# Substitutions in a nanobody against a lamin tail domain protein

## The starting design

The starting design is a 122-residue nanobody (VHH) modelled against the lamin tail domain-containing protein of Luteolibacter yonseiensis, possibly just one domain of it. All structures and effects on binding are model predictions, untested by any assay.

Target: MKMLSLALAAFAAATVASNAQVRVTEYSHKGLFGEYFEVAYLGATGTTQDLTGWKFNDNSGTASTGIALPAVILNPNQTVIVTEISAGLFEQAWYGERGVSAPASLVDYVENNQRNLGKTDEIRIFNAGGTQVDTVSITSALDTEDAPAVLNAARTSFVFASTVAGQFKAGAPAGNGPTGSPGIVAP

Starting binder: QVQLVESGGGLVQAGGSLRLSCAASGLTFSRAELGWFRQAPGKEREFVAAITTSGGTYYADSVKGRFTISRDNSKNTQYLQMNSLKPEDTAVYYCAAKDLGSSDDEKIRLYWGQGTQVTVSS

Modelled complex:
């Protein structure tokens, strides 16, 4: 068993959010189809998470300067989307142009024109008490045009959505459309 | 410092054509994803067309086959050629750009123009 002590360290940091299980599960920080990120509740069946008082920020800020997430109650695998464009425009781009409805697991949106993501940045999630419970570090390895990234199955890192099953292209374009699964937690 | 300025809007009869232009200052289009959006009175803004830095294009289903987006990086300008116009194309059209290559800026923003009115009479 390799690195049990390392696993225990990650486990003690589980402290790691394994309890609350509110995570950023998808993001795209570039493109006209909308810079967005997806926050999901990954808790056990039969539990819920109330996002009232929860906030997000980029690497420039803290809980006190954060922007509120939608004040909704999430069941497991339900999501909210933080998006640079309006909810209507996001839905047109990701669902309407494909002739489908937004997934039922997408509960709500917030439009964010104030805490835009940079080329190297963080997405910070704060609970209602102001504790930072999730952090996504955006690195140059995932800094590509219209290339959404999803949290991997082990929930330890992000991979390009195009490498994961169950994703779809925004809009109805041939060729260069972004591939992702906003509103649906990737497997 | 980024300014996007649309031009070419106006009144046209159904079946007619218009060409919209969007010129930029403070932003280099060759590194930007560019697009057009529109907003009709009482409706939400909607996507119309986009063109990537590599030249890939996307269109809303409602305009596909009638509208063509293009860019001229040497003039820092993008265009929307609108053919076979219909009354439902009546809207304010907005130019949009997102710089995808700035390493000097911690934040990358989607920039919008002020809009140009297109009115299609029946």

Numbering is sequential along each chain rather than by an antibody scheme. The binder's CDR3 lies across target K30, G31, E84 and the loop from N116 to K119. CDR1 meets target G31 and L32, while CDR2 reaches target F33, E145, N176 and G177. Framework residues rest against the target's helical L89 and Q92. Each mutant is compared with its parent, the best design so far.

## Y58L

When Y58L is introduced into CDR2, the predicted complex is much weaker. The tyrosine lies against target F33, N176 and G177 and hydrogen-bonds to the N176 backbone. Leucine has neither ring nor hydroxyl, which may matter in this parent, and the mutant cannot be placed reliably on the target.

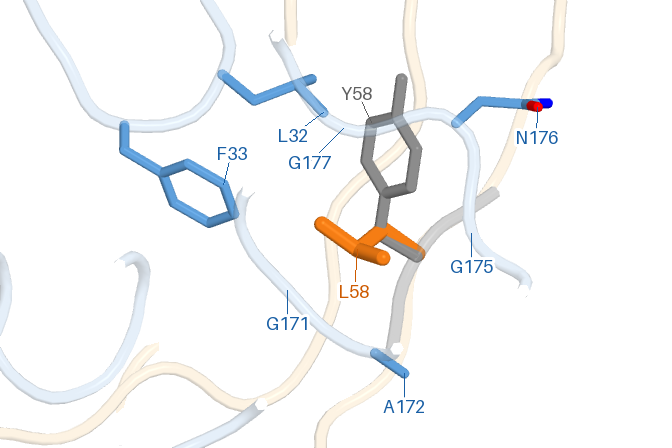
Y58L near target F33, N176 and G177, with the old side chain in gray, the new one in orange and target residues in blue. In every panel, a dashed line is a polar contact in that particular model; the discussion ignores those that don't recur across predictions.

## K98H

K98H, in CDR3, is likely a major setback for binding. The lysine rests on target K30 and G31 and forms salt bridges with target E35 and E84. Histidine is shorter and mostly uncharged at neutral pH, so it probably cannot satisfy these carboxylates. No dependable binding mode emerges.

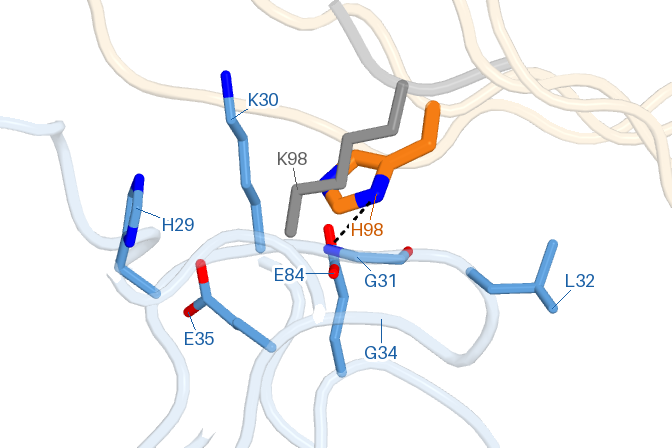
K98H with target K30, G31, E35 and E84.

## K98L

The K98L mutant will presumably bind far more weakly than the parent. Leucine keeps some of lysine's aliphatic character but offers target E35 and E84 no positive charge. Its placement is again uncertain, suggesting that hydrophobic contact alone is insufficient here.

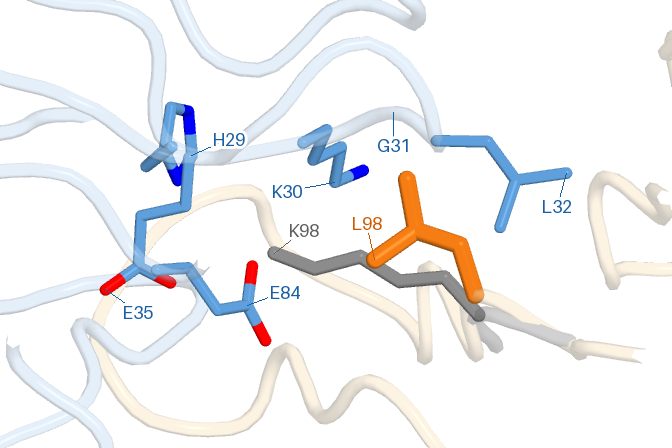
K98L, laid onto the parent's pose, near target K30, G31, E35 and E84.

## L100Y

Predicted binding under L100Y, in CDR3, is greatly improved. The leucine touches target K30 and E145. Tyrosine keeps the K30 contact and gives up E145, but it hydrogen-bonds to the backbone of target G31, and its own backbone bonds to target K119. A side chain that both packs and hydrogen-bonds plausibly suits this partly polar surface.

The framework contacts also shift: binder E44 meets target G88, binder F47 loses its backbone bond to target Q92, and binder E46 replaces D61 as the acid near target E97. L100Y is carried forward.

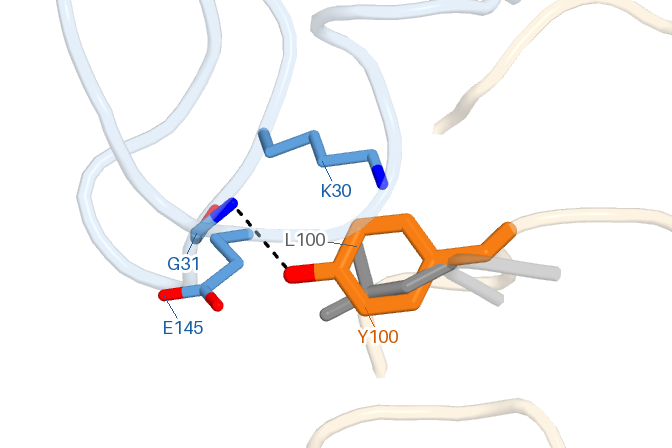
L100Y with target K30, G31 and E145.

## Y58L with Y100 present

With Y58L placed in the new parent, predicted affinity falls sharply. Here the tyrosine touches only target N176, whereas leucine meets target F33, G171 and G175. Elsewhere, binder E33 and L110 lose target L32, and binder E44 loses target G88. The local contacts do not explain the drop, which may reflect a wider change in how the binder sits.

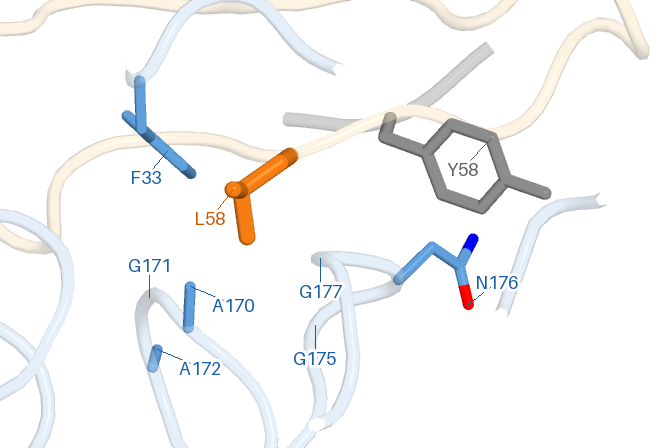
Y58L near target F33, G171, G175 and N176.

## L110K

When L110K is introduced into CDR3, the modelled complex is far weaker. The leucine sits against target L32 and E84, and its backbone hydrogen-bonds to E84. Although lysine could in principle pair with that glutamate, the mutant finds no reliable orientation. A polar group may be a poor neighbor for target L32.

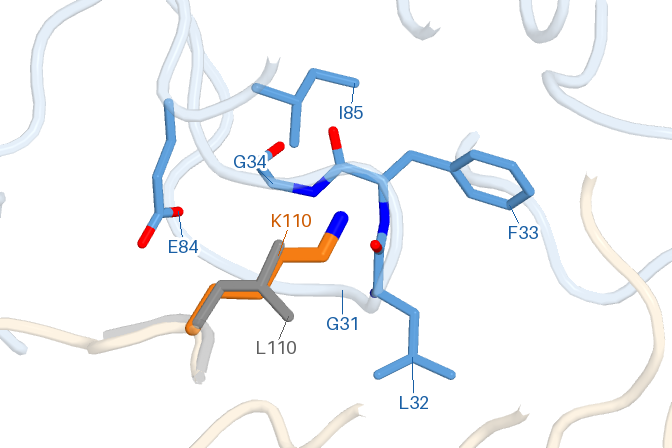
L110K, laid onto the parent's pose, beside target L32 and E84.

## L110H

L110H is likely a large step backward in binding. A polar ring replaces the leucine that lies against target L32 and E84, and the binding mode is again unresolved. Together with L110K, this suggests a preference for a nonpolar side chain.

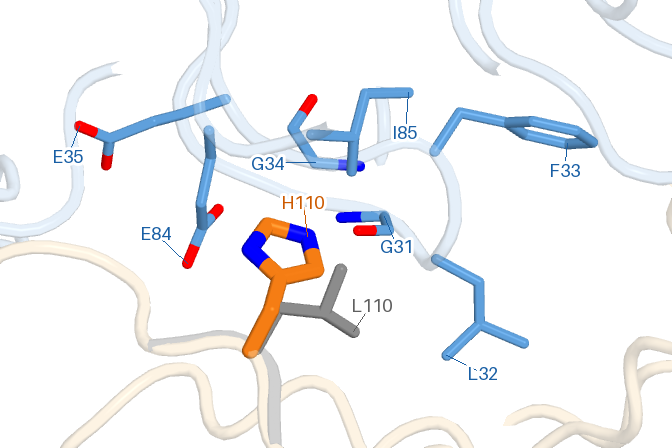
L110H, laid onto the parent's pose, beside target L32 and E84.

## S102T

The S102T mutant will presumably bind on par with the parent. Neither serine nor threonine makes a persistent target contact at this CDR3 position, so the extra methyl group probably has little to act on. The parent retains serine.

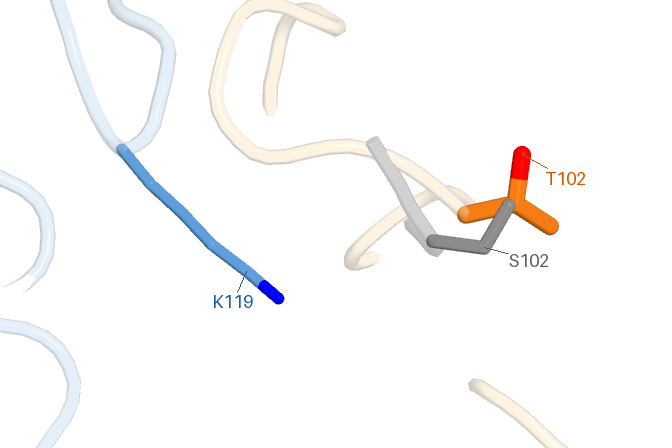
S102T with target K119.

## G35P

Predicted binding under G35P, in CDR1, is severely impaired. The glycine only grazes target L32, too little contact to explain why the mutant has no settled placement. Proline restricts the backbone and removes an amide hydrogen, so it may distort the binder's own structure.

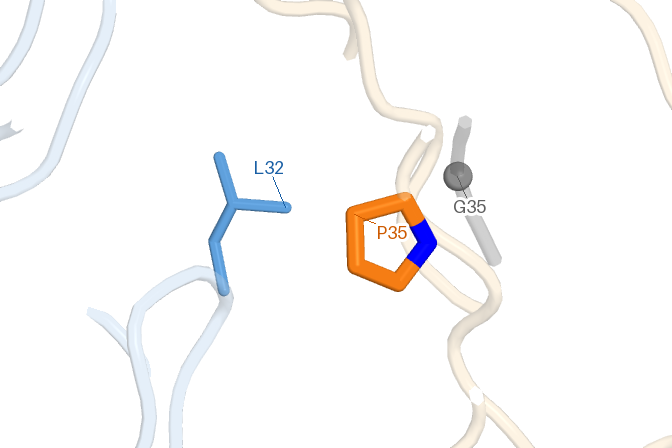
G35P near target L32.

## K98N

With K98N in the binder, expected affinity drops steeply. In this parent the lysine lies on target K30 and G31 and pairs with target E84. Asparagine is polar but short and neutral, and the model cannot dock the mutant convincingly. Hydrogen-bonding capacity apparently does not replace lysine's charge and reach.

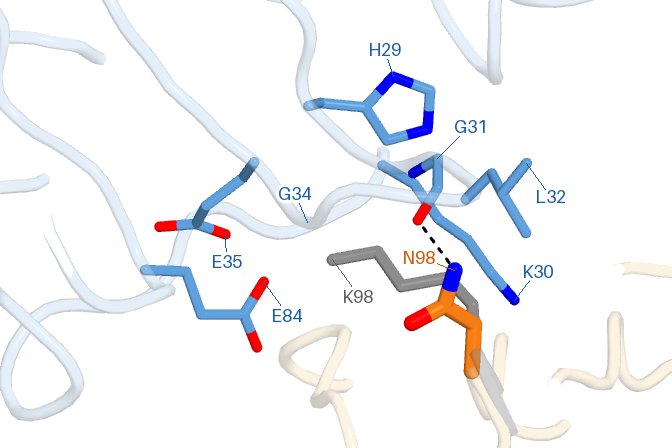
K98N with target K30, G31, E35 and E84.

## T52K

When T52K is introduced into CDR2, the predicted complex is tighter. The threonine has no lasting target contact, whereas lysine forms a salt bridge with target D146 and a hydrogen bond to the backbone of target N176. A long, positive side chain probably suits this acidic loop.

Neighboring binder T53 recovers the packing and hydrogen bonds to target E145 that it had in the starting design, although binder L110 stops packing against target E84. T52K joins L100Y in the parent.

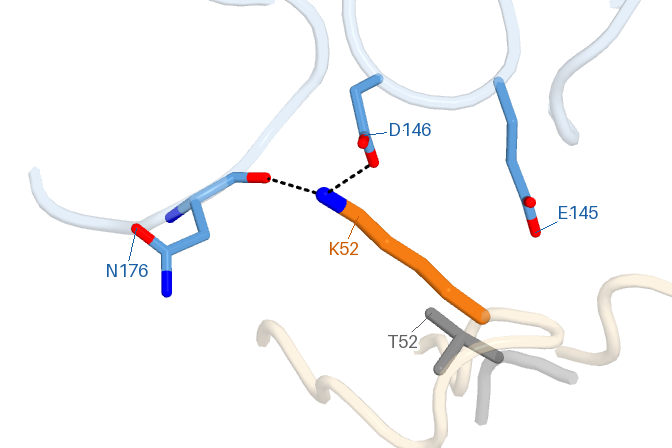
T52K with target E145, D146 and N176.

## I108L

I108L, in CDR3, is likely an improvement in binding. Both isomers contact target K30, G118 and K119 and form a backbone-to-backbone hydrogen bond with target L117. Leucine, which branches farther from the backbone, also reaches target H29.

That shape may seat the whole loop better: binder K98 regains its salt bridge to target E35, binder K107 gains a hydrogen bond to target N59, and binder L110 again packs against target E84. I108L is carried forward.

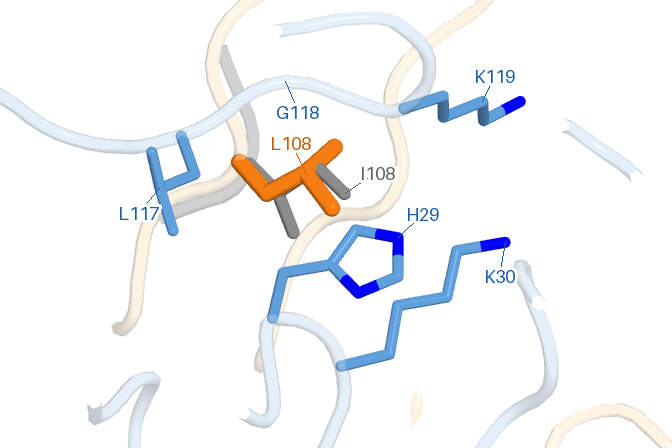
I108L among target H29, K30, L117, G118 and K119.

## Y58L with K52, Y100 and L108 present

This Y58L mutant will presumably bind about as well as its parent. The tyrosine now spreads over target F33, A172 and G175 through P178, while leucine keeps only A172, N176 and G177. The smaller footprint does not account for the tolerance. Contacts gained since the earlier Y58L mutants, such as those of binder K52, may make the tyrosine less essential. The parent keeps Y58.

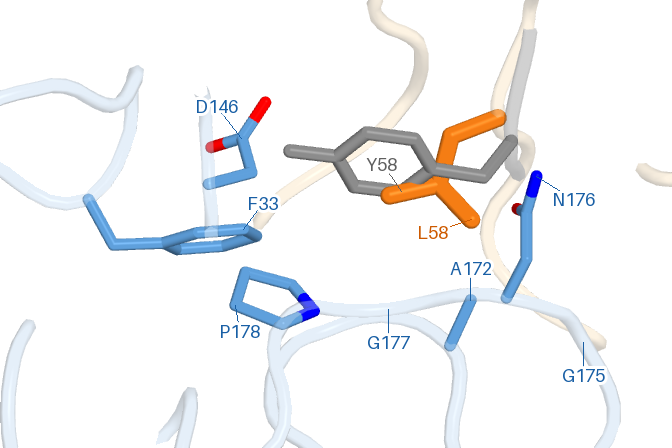
Y58L near target F33, A172 and G175 through P178.

## D105S

Predicted binding under D105S, in CDR3, is preserved. The aspartate merely brushes target T120, and serine makes no sustained contact, so the negative charge seems to contribute little. The substitution is not carried forward.

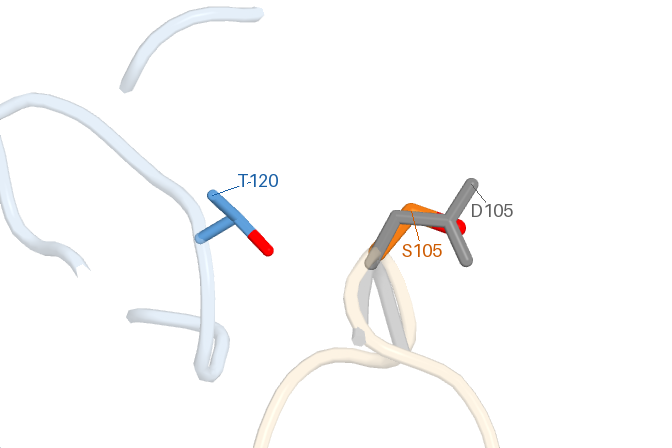
D105S near target T120.

## K98Y

With K98Y in the binder, computed affinity falls a long way. Tyrosine lies against target K30 and G31 but loses the lysine's salt bridges to target E35 and E84. Binder Y100 also loses its hydrogen bonds to target G31 and K119, and binder K107 its salt bridge to target D58. A new backbone bond from binder D61 to target E97 does not compensate. As with histidine, leucine and asparagine, the missing positive charge is the likely cause.

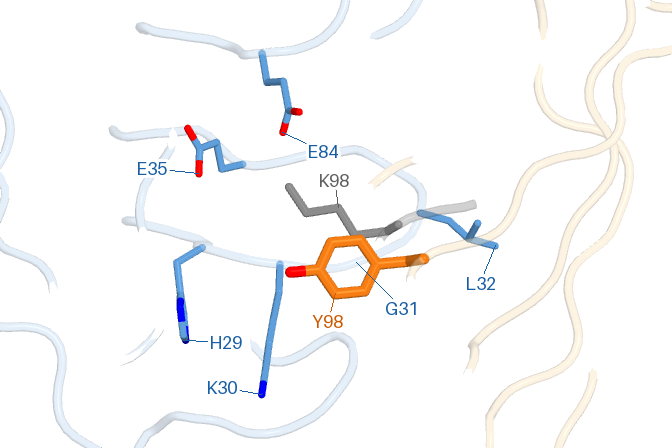
K98Y with target K30, G31, E35 and E84.

## K107M

When K107M is introduced into CDR3, the predicted complex is much weaker. The lysine forms salt bridges with target D58 and D121, hydrogen-bonds to target N59 and rests on target N116. Methionine is similar in length but uncharged, and holds no stable contact, which points to the charge as the anchor. Binder F47 regains its backbone bond to target Q92, while binder Y58 loses target A172 and binder L110 no longer packs against target E84.

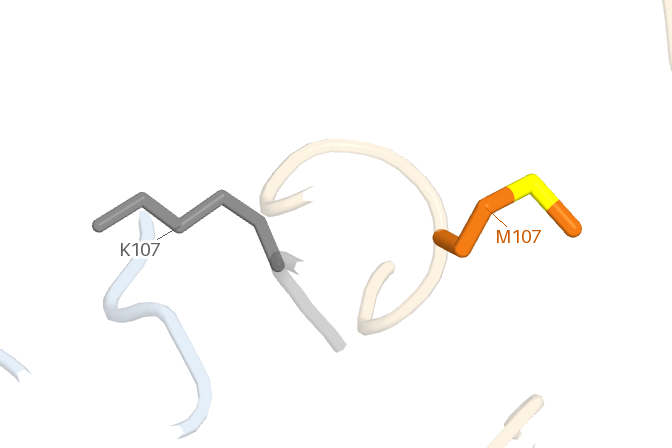
K107M, with the parent binder laid onto the mutant's pose and no target residue close enough to be drawn.

## K107N

K107N is likely a setback for binding, though a smaller one than K107M. Asparagine keeps none of the lysine's contacts with target D58, N59, N116 and D121, and binder L108 loses target H29. Loss of charge again fits the result, but the contacts do not show why asparagine costs less than methionine.

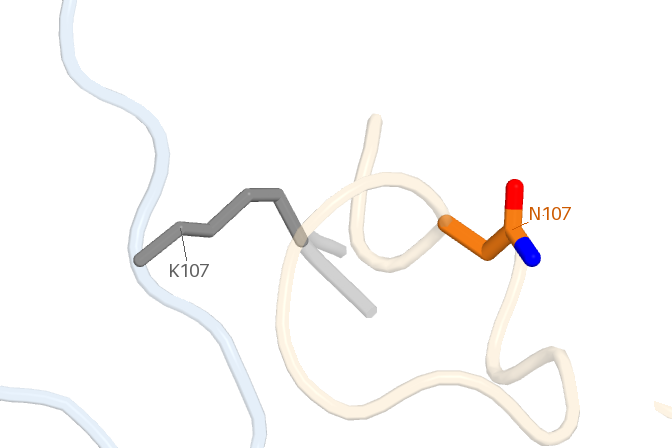
K107N, with the parent binder laid onto the mutant's pose and no target residue near enough to appear.

## The design with T52K/L100Y/I108L

The best design carries T52K/L100Y/I108L. It is predicted to bind far better than the starting design, and its interface is modelled with confidence.

Final binder: QVQLVESGGGLVQAGGSLRLSCAASGLTFSRAELGWFRQAPGKEREFVAAIKTSGGTYYADSVKGRFTISRDNSKNTQYLQMNSLKPEDTAVYYCAAKDYGSSDDEKLRLYWGQGTQVTVSS

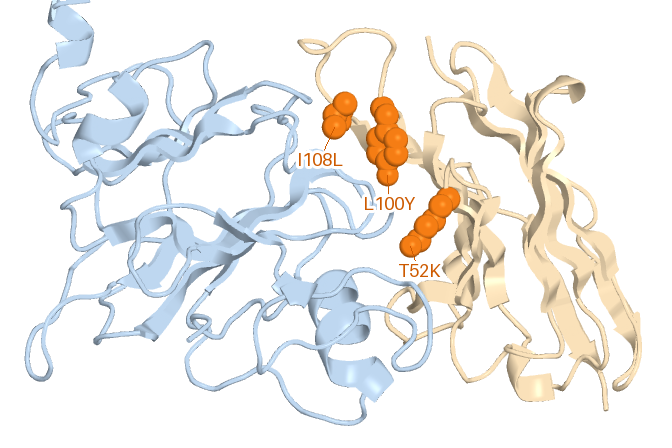
The whole final complex, with the target in pale blue, the binder in pale orange and the side chains that differ from the start as orange spheres.

## What the target wants from a binder

The predictions favor long, positive side chains facing the target's acidic patches. Binder K98 pairs with target E35 and E84, and binder K107 with target D58 and D121. Binder K52 adds a hydrogen bond to the target N176 backbone and lies against target E145 and D146, although its salt bridge is not seen in the final model.

Around these charges, the predictions favor tyrosine at binder position 100, packing on target K30 and bonding to the G31 backbone. They prefer leucine at 108, reaching target H29, and at 110, against target L32. Tyrosine is the safer choice at binder position 58, since leucine is tolerated only in the most developed parent. Binder positions 102 and 105 accept the small changes tried, with no predicted gain.

The substitutions to avoid, on these predictions, are neutral residues at binder positions 98 and 107, polar or charged residues at 110, and proline at 35.